# Fitting a nanobody to a helical face of an MSMEG_0570 family protein

A helix surface rich in alanine and glycine offers few side chains to grip, and the long charged residues around it bring demands of their own. A binder has to cover the nonpolar ground while accommodating those charges. That was the problem posed to a nanobody by this target, an MSMEG_0570 family nitrogen starvation response protein from Bacteroidota. All structures and binding effects described here were predicted by computation, not observed in experiments.

Target sequence: MPEVNVTIEWPDKQKDSIYSPSTVLLQYIKSGDSLSIQDFDERISQALQLASQRVYERYGFECTSAMGELARLKARMASINDKNQLIKIL

Starting nanobody: EVQLVESGGGQVETGGSLRLSCQASGSVSSILATAWFRQRPGKEREFVATIVLINGRITYGSSVKGRFTISRDNAKSTVYLQMNSLKPEDTAVYYCYAWTPLSESWGQGTQVTVSS

In silico complex, binder last:
Amino acid sequence: MPEVNVTIEWPDKQKDSIYSPSTVLLQYIKSGDSLSIQDFDERISQALQLASQRVYERYGFECTSAMGELARLKARMASINDKNQLIKIL
Amino acid sequence: EVQLVESGGGQVETGGSLRLSCQASGSVSSILATAWFRQRPGKEREFVATIVLINGRITYGSSVKGRFTISRDNAKSTVYLQMNSLKPEDTAVYYCYAWTPLSESWGQGTQVTVSS
């Protein structure tokens, strides 16, 4: 499966790279987007859960990379109280 | 449900070291990631470090990279934060955090004070 990495910029200007085992991620976030934390959270949750489900449907095992990436992003967002702050998709 | 208890906070001089511990109890097998956050006086809570338990991936906040190390002991259901080369700006309440697909949990925090 073609894997992808998408670079983002957190509201504090820290850059991060989001890994997905599937190009499904590109259906949810696109280079040039600016997304609120709330919107990003919803999109990345759907994208990575779907990527994990597609790996399971094709190969018969759960994709720990997709669920691990979701867990990482959820933890990173946990300190951001103002959900209207913006993440830039680079 | 997951409960988290931090320990190891205290007062230390600039340049010193401390090791924080976070012991998890309850539904610990459901935890996919743990993290440390801190809240400096008058500031919002900020990200310090995370470890993704299912694959071992570690990420640090830029202000602590190279000085702090997150690690785990699965047998004790414990995550550690080794803090070296401490500076007065590291003075904060440090919080442990755990995420599962169904919930998130926070500890009550432990105070770290770095004197000049």
């Amino acid at each position: 499966m073609p894997e992808v990495n998408v670079t983002i910029e957190w509201p504090d200007k820290q850059k991060d790279s989001i890994y997905s085992p599937s190009t499904v991620l590109l259906q949810y976030i696109k280079s040039g987007d600016s997304l609120s934390i709330q919107d990003f959270d919803e999109r990345i949750s759907q994208a990575l859960q779907l990527a994990s489900q597609r790996v399971y449907e094709r190969y018969g095992f759960e994709c720990t990379s997709a669920m691990g990436e979701l867990a990482r992003l959820k933890a990173r967002m946990a300190s951001i109280n103002d959900k209207n702050q913006l993440i830039k998709i680079l | 449900e997951v409960q988290l208890v931090e320990s190891g906070g205290g007062q230390v001089e600039t340049g010193g070291s401390l090791r924080l511990s976070c012991q998890a109890s309850g539904s610990v097998s459901s935890i996919l990631a743990t993290a440390w956050f801190r809240q400096r006086p008058g500031k919002e809570r900020e990200f310090v470090a995370t470890i993704v338990l299912i694959n071992g991936r570690i990420t640090y906040g830029s202000s602590v990279k190279g000085r702090f190390t997150i690690s785990r002991d699965n047998a004790k259901s414990t995550v550690y934060l080794q803090m070296n080369s401490l500076k007065p700006e590291d003075t904060a309440v440090y919080y442990c955090y755990a995420w599962t697909p169904l919930s998130e949990s926070w500890g009550q925090g432990t105070q770290v004070t770095v004197s000049s």

Numbering runs sequentially along each chain, without an antibody scheme. The site centered on the target's helical stretch from T64 to A78. The binder's CDR1 met A71, while CDR2 lay over T64, M67, G68 and R72 and formed a salt bridge with E69. CDR3 and framework aromatics covered L70, A71 and the stretch from K74 to S79. Each mutant was made from, and compared with, the best design so far, called the template.

## 1. T50D/T59I

Model output for T50D/T59I showed severely impaired binding. In the binder's CDR2, T50 had grazed target A75 and T59 had grazed R72. The mutant could not be placed reliably, so there were no new contacts to read. A carboxylate beside a nonpolar alanine may have been costly, but neither mutation was tested alone.

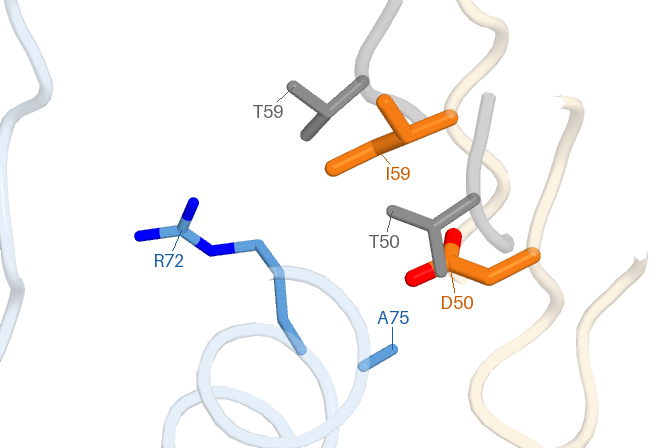
T50D/T59I near target R72 and A75, with old side chains gray, new ones orange and target residues blue. Each close-up shows one of several predicted models, with close polar atoms joined by dashes; the text goes by what most predictions agree on, which may be fewer bonds.

## 2. A33I/A35L

Under A33I/A35L, predicted affinity moved downward. Both CDR1 side chains gained contact: I33 reached target L70 as well as A71, and L35 settled against A75. However, the binder shifted, making new contacts with A75 and N81 while its F37, F47 and V52 left S79, R76 and G68, respectively. The added bulk probably displaced an existing fit.

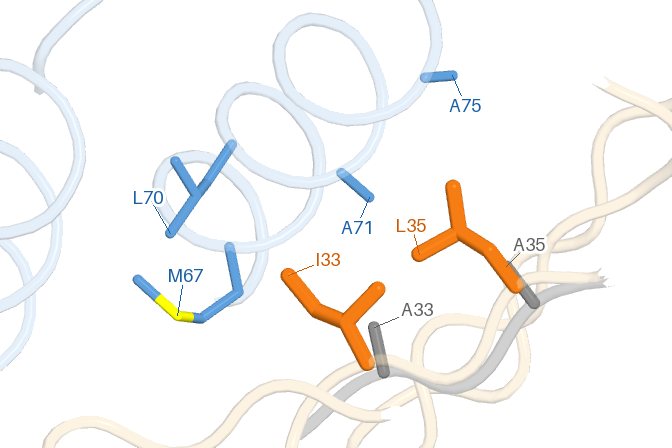
A33I/A35L near target M67, L70, A71 and A75, with the old binder laid onto the new pose.

## 3. A33V/T100S

The modeled complex suggested that A33V/T100S tightened binding. Binder A33 had touched only target A71, whereas valine spanned A71 and A75, about one helical turn apart. Position 100 in CDR3 had no persistent contact before or after. A small branched group filling space over the alanines was the likelier explanation, although the mutations were not separated. This mutant became the template.

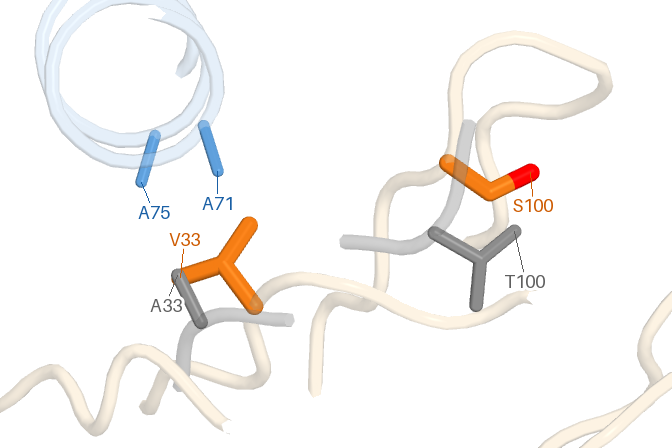
A33V/T100S with target A71 and A75.

## 4. V33S/Y97N

V33S/Y97N appeared highly detrimental to predicted binding. Binder V33 had covered target A71 and A75, and Y97 in CDR3 had covered A75 and A78. With smaller, polar residues at both positions, no dependable pose emerged. Alanine side chains offer no hydrogen bonds, so the pair plausibly gave up nonpolar contact for nothing in return.

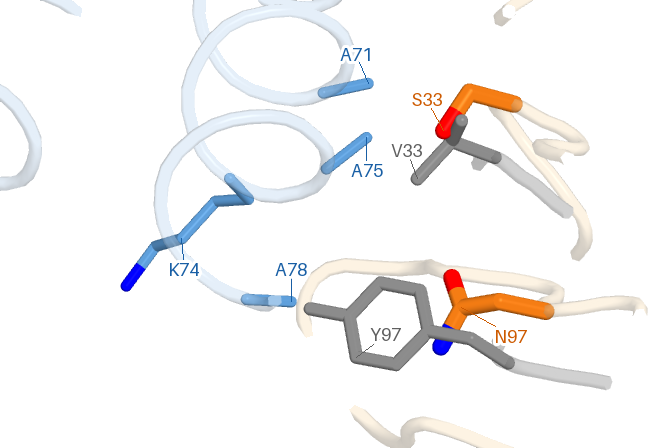
V33S/Y97N with target A71, K74, A75 and A78.

## 5. I54F/P101L

I54F/P101L gave a worse binder in the prediction. In CDR2, phenylalanine kept the contacts of I54 with target T64 and M67 but lost G68. In CDR3, leucine rested against M67, which P101 had only brushed. The ring may have fitted the helix less closely, though either mutation could have caused the decline.

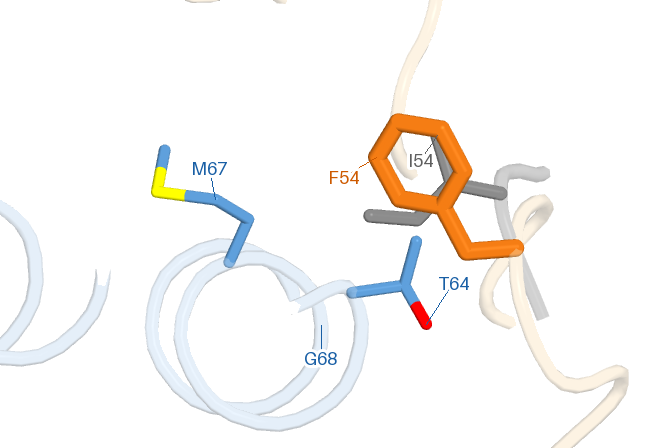
I54F with target T64, M67 and G68.

## 6. I54Y/P101Y

In the model, I54Y/P101Y rendered the binder less sticky toward the target. Binder Y54 lay against target T64 and S65, giving up M67 and G68. Y101 reached Q49, outside the main site, and hydrogen-bonded to it. That bond did not rescue the pair, and again an aromatic residue at 54 accompanied a loss.

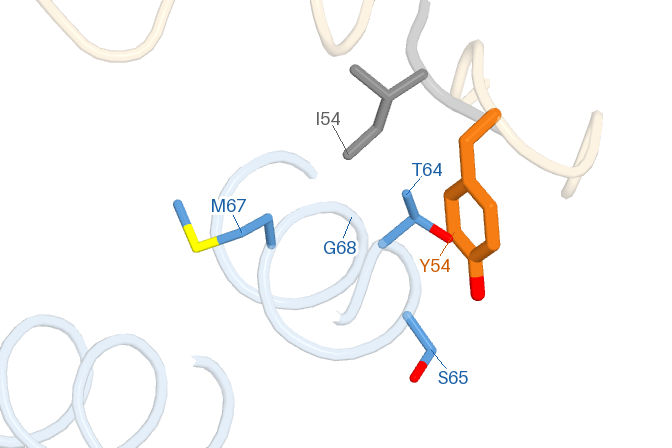
I54Y with target T64, S65, M67 and G68.

## 7. L32I/V33L

Model output for L32I/V33L indicated impaired binding. In CDR1, I32 kept target A71 but lost the contact L32 had made with M67. L33 extended beyond the alanines to R72, while binder V52 lost R72 and I54 lost G68. Binder F37 gained A75. The longer residue at 33 may have crowded CDR2, although the new branching at 32 could also have mattered.

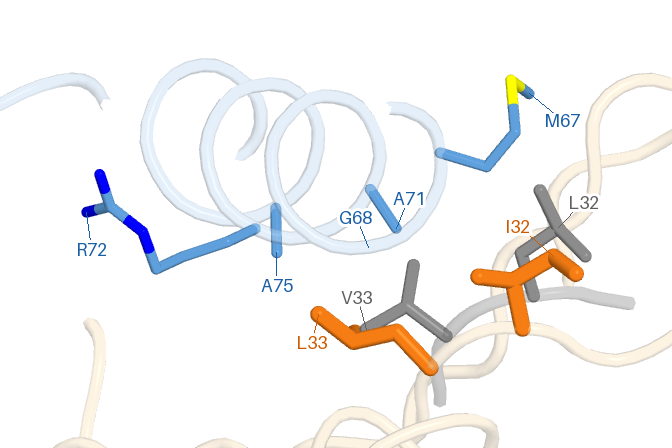
L32I/V33L with target M67, G68, A71, R72 and A75.

## 8. T34I/I54R

Under T34I/I54R, computed affinity moved upward. Position 34 in CDR1 made no lasting target contact as either residue. Binder R54 kept T64 but gave up M67 and G68, so the contacts did not explain the gain. Arginine may have suited the nearby acidic target residue E62, though no salt bridge was seen at this stage, and I34 may have helped indirectly. Both mutations entered the template.

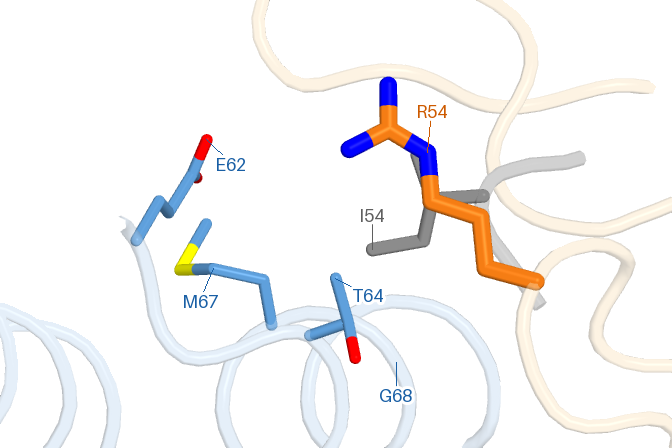
I54R with target E62, T64, M67 and G68.

## 9. V52I

The modeled complex suggested that V52I loosened binding greatly. Binder I52 touched target G68 and R72, just as valine had, so the contacts alone did not account for the loss. Glycine lets a partner approach the helix backbone closely, and even one extra carbon may have been too much there.

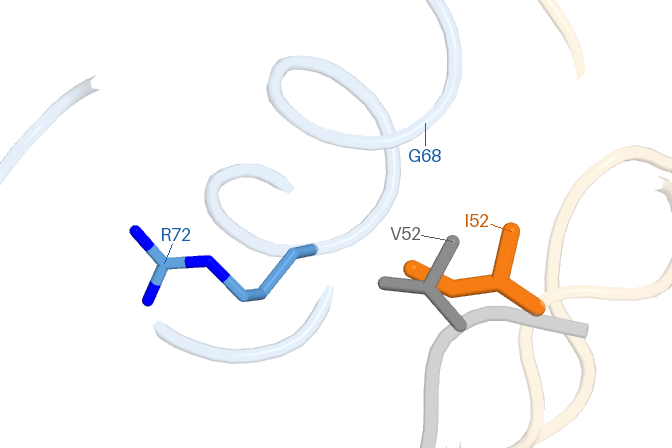
V52I with target G68 and R72.

## 10. Y97L

Y97L appeared detrimental to binding in the model. Leucine retained target A75 but no longer reached A78, and binder W99 and W106 lost L70 and A78, respectively. New contacts elsewhere, including hydrogen bonds from binder N55 to the T64 backbone and from the S62 backbone to target Q14, did not compensate. The tyrosine ring seemed to provide reach and support for the neighboring aromatics that leucine could not.

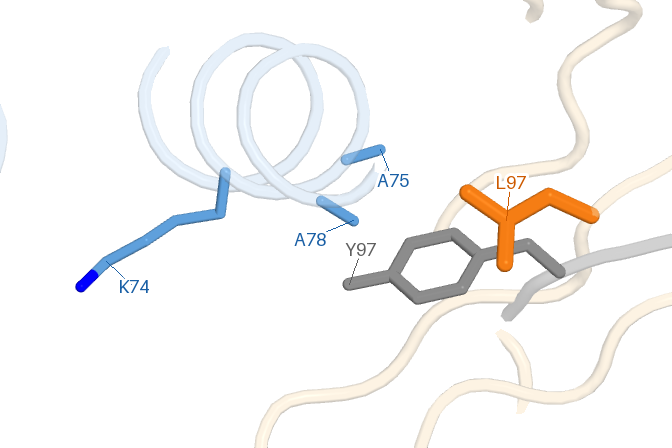
Y97L with target K74, A75 and A78.

## 11. T50E

T50E was predicted to make a worse binder. Binder T50 had lightly touched target R72 and A75. Glutamate lay against R72 but formed no salt bridge with it. As with the earlier aspartate, partly burying an unpaired charge may have cost more than any contact returned.

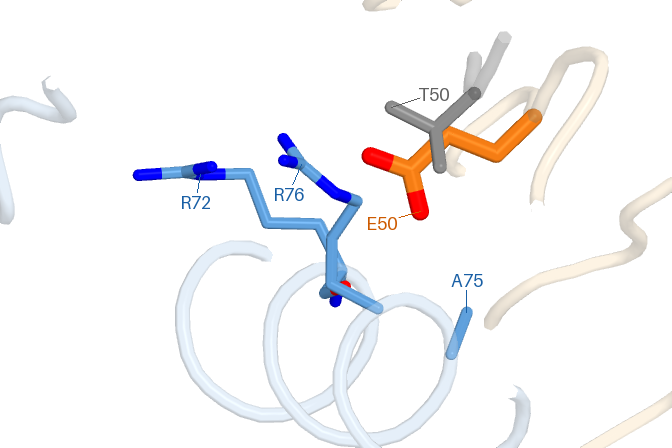
T50E with target R72, A75 and R76.

## 12. V52P/R57D

V52P/R57D rendered the modeled binder far less sticky toward the target. In CDR2, R57 had formed a salt bridge with target E69, hydrogen-bonded to the S17 backbone and leaned on R72 despite their like charges. D57 kept none of this, and P52 lost G68 and R72. Binder N55 gained a hydrogen bond to T64, without rescuing binding. Charge reversal near E69 and a proline-distorted loop were both plausible causes.

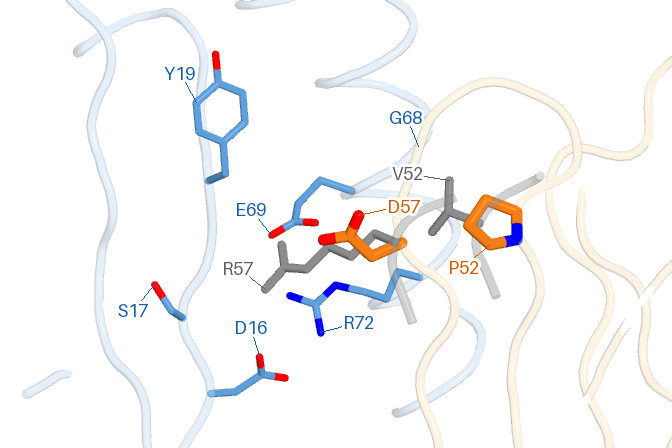
V52P/R57D with target D16, S17, Y19, G68, E69 and R72.

## 13. R54K/Y97R

Model output for R54K/Y97R pointed to severely impaired binding. Binder R54 had touched target T64, and Y97 had covered A75 and A78, but the mutant yielded no trustworthy pose. Lysine preserved the charge at 54, whereas arginine at 97 introduced one beside the alanines and target K74. That made Y97R the stronger suspect, though it was not isolated.

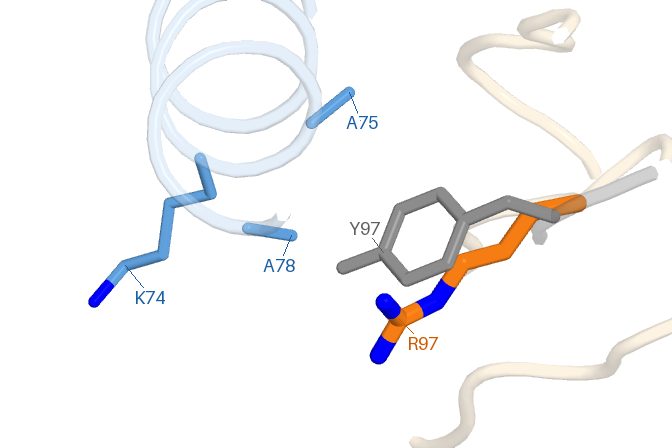
Y97R with target K74, A75 and A78.

## 14. L32D/V52L

Under L32D/V52L, predicted affinity moved sharply downward. Binder D32 only skimmed target A71, which leucine had covered. L52 added A71 to its contacts with G68 and R72, but binder R54 lost T64 and R57 stopped leaning on R72. A charge beside alanine and extra bulk beneath CDR2 could each have contributed.

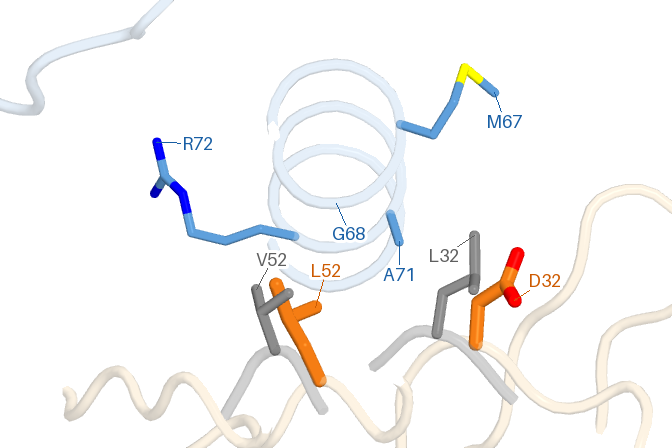
L32D/V52L with target M67, G68, A71 and R72.

## 15. V52T

The modeled complex suggested that V52T tightened binding. Binder T52 stayed against target G68 and no longer touched R72. Threonine keeps valine's branched shape but swaps a methyl for a hydroxyl, which may have suited a tight space with charged neighbors. No new hydrogen bond appeared to confirm a polar benefit. This mutant became the template.

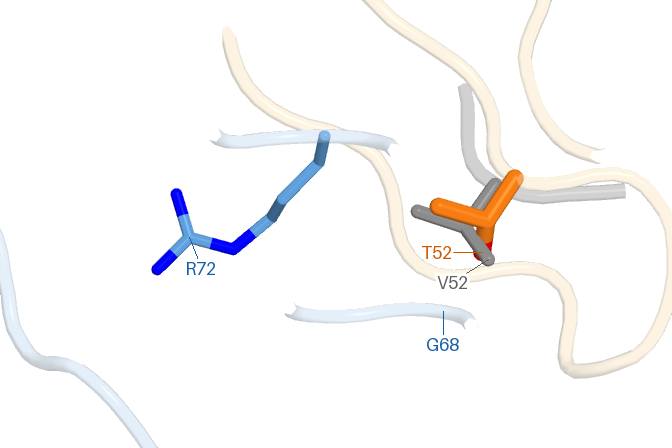
V52T with target G68 and R72.

## 16. T52D/R57H

T52D/R57H appeared strongly detrimental to computed binding. Binder D52 only brushed target T64 and G68, and H57 lost both the E69 salt bridge and the contact with R72. Binder F37 gained A75, but V33 lost it, and the Y60 backbone lost its hydrogen bond to target Q14. The shorter, largely neutral histidine probably could not replace arginine, while aspartate added negative charge near E69.

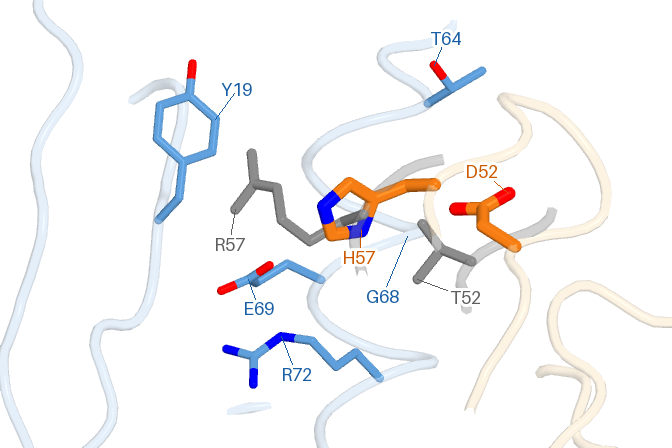
T52D/R57H with target Y19, T64, G68, E69 and R72.

## 17. T52E

T52E gave a worse binder by prediction. Binder E52 touched target G68 and regained R72, but its carboxylate sat close to E69. Repulsion and greater length were both likely costs, suggesting that polarity alone had not been threonine's advantage.

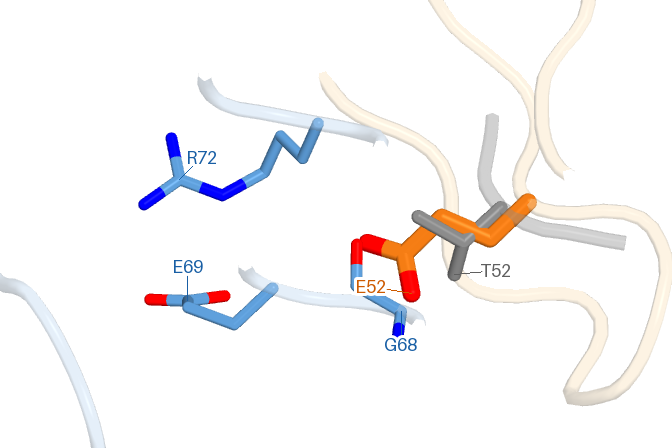
T52E with target G68, E69 and R72.

## 18. R54N

In the prediction, R54N rendered the binder less sticky toward the target. In this template, binder R54 formed a salt bridge with target E62 as well as touching T64. Asparagine hydrogen-bonded to both the side chain and backbone of T64 but lost E62. This single mutation supported a role for arginine itself, with the charge pair apparently worth more than the neutral bonds.

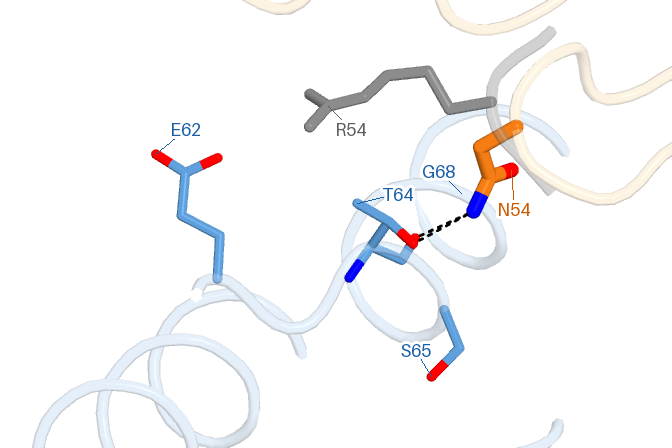
R54N with target E62, T64, S65 and G68.

## 19. L32T

Model output for L32T showed greatly impaired binding. Binder T32 still touched target A71, and V33 gained contact with R72, so the contacts did not explain a loss this large. Leucine may have shielded more nonpolar surface or held CDR1 in shape, which would also fit the losses in mutants carrying isoleucine or aspartate here.

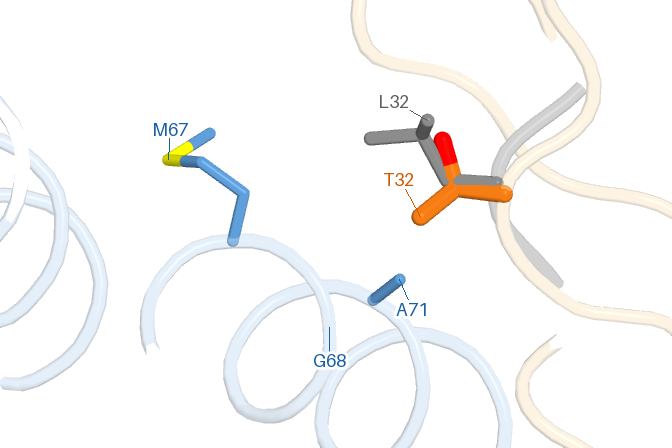
L32T with target M67, G68 and A71.

## The final design

The best design was the template from mutant 15, carrying A33V/T34I/V52T/I54R/T100S. It had a confidently modeled interface and was predicted to bind far better than the starting nanobody.

Final nanobody: EVQLVESGGGQVETGGSLRLSCQASGSVSSILVIAWFRQRPGKEREFVATITLRNGRITYGSSVKGRFTISRDNAKSTVYLQMNSLKPEDTAVYYCYAWSPLSESWGQGTQVTVSS

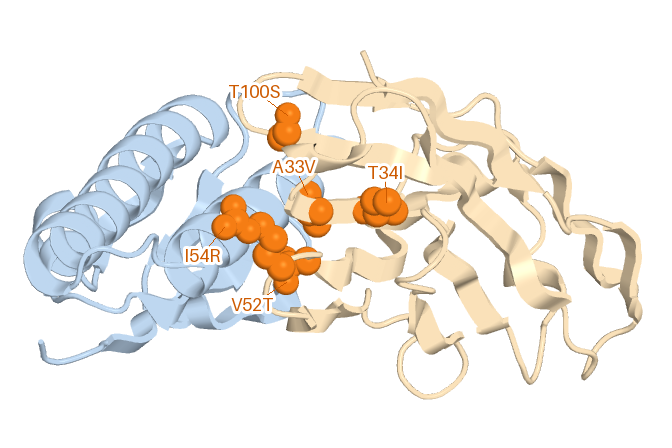
The whole final complex, with the target pale blue, the binder pale orange and side chains that differ from the start shown as orange spheres.

## What the predictions favored

Over the target's alanines, the predictions favored nonpolar side chains of matched size: binder L32 on A71, V33 across A71 and A75, and the ring of Y97 across A75 and A78. Binder W99 covered L70, A71 and K74, with framework W106 on A78, F47 on R76 and F37 on S79. Framework E44 and the Y60 backbone hydrogen-bonded to target N81 and Q14, respectively. These supporting residues were never mutated, so their individual worth remained untested.

In CDR2, the models preferred a compact, neutral threonine at 52 against target G68, with arginines at 54 and 57 pairing with E62 and E69. The evidence for R57 came only from double mutants.

The predictions disfavored acids at binder positions 50 and 52, anything larger than valine at 52, and replacement of L32 or Y97. Mutants with residues larger than valine at 33 or aromatics at 54 also fared worse, always alongside a second mutation. Added contact often accompanied weaker predicted binding, so the favored design fitted the helix closely and placed its positive charges where the target's glutamates could meet them.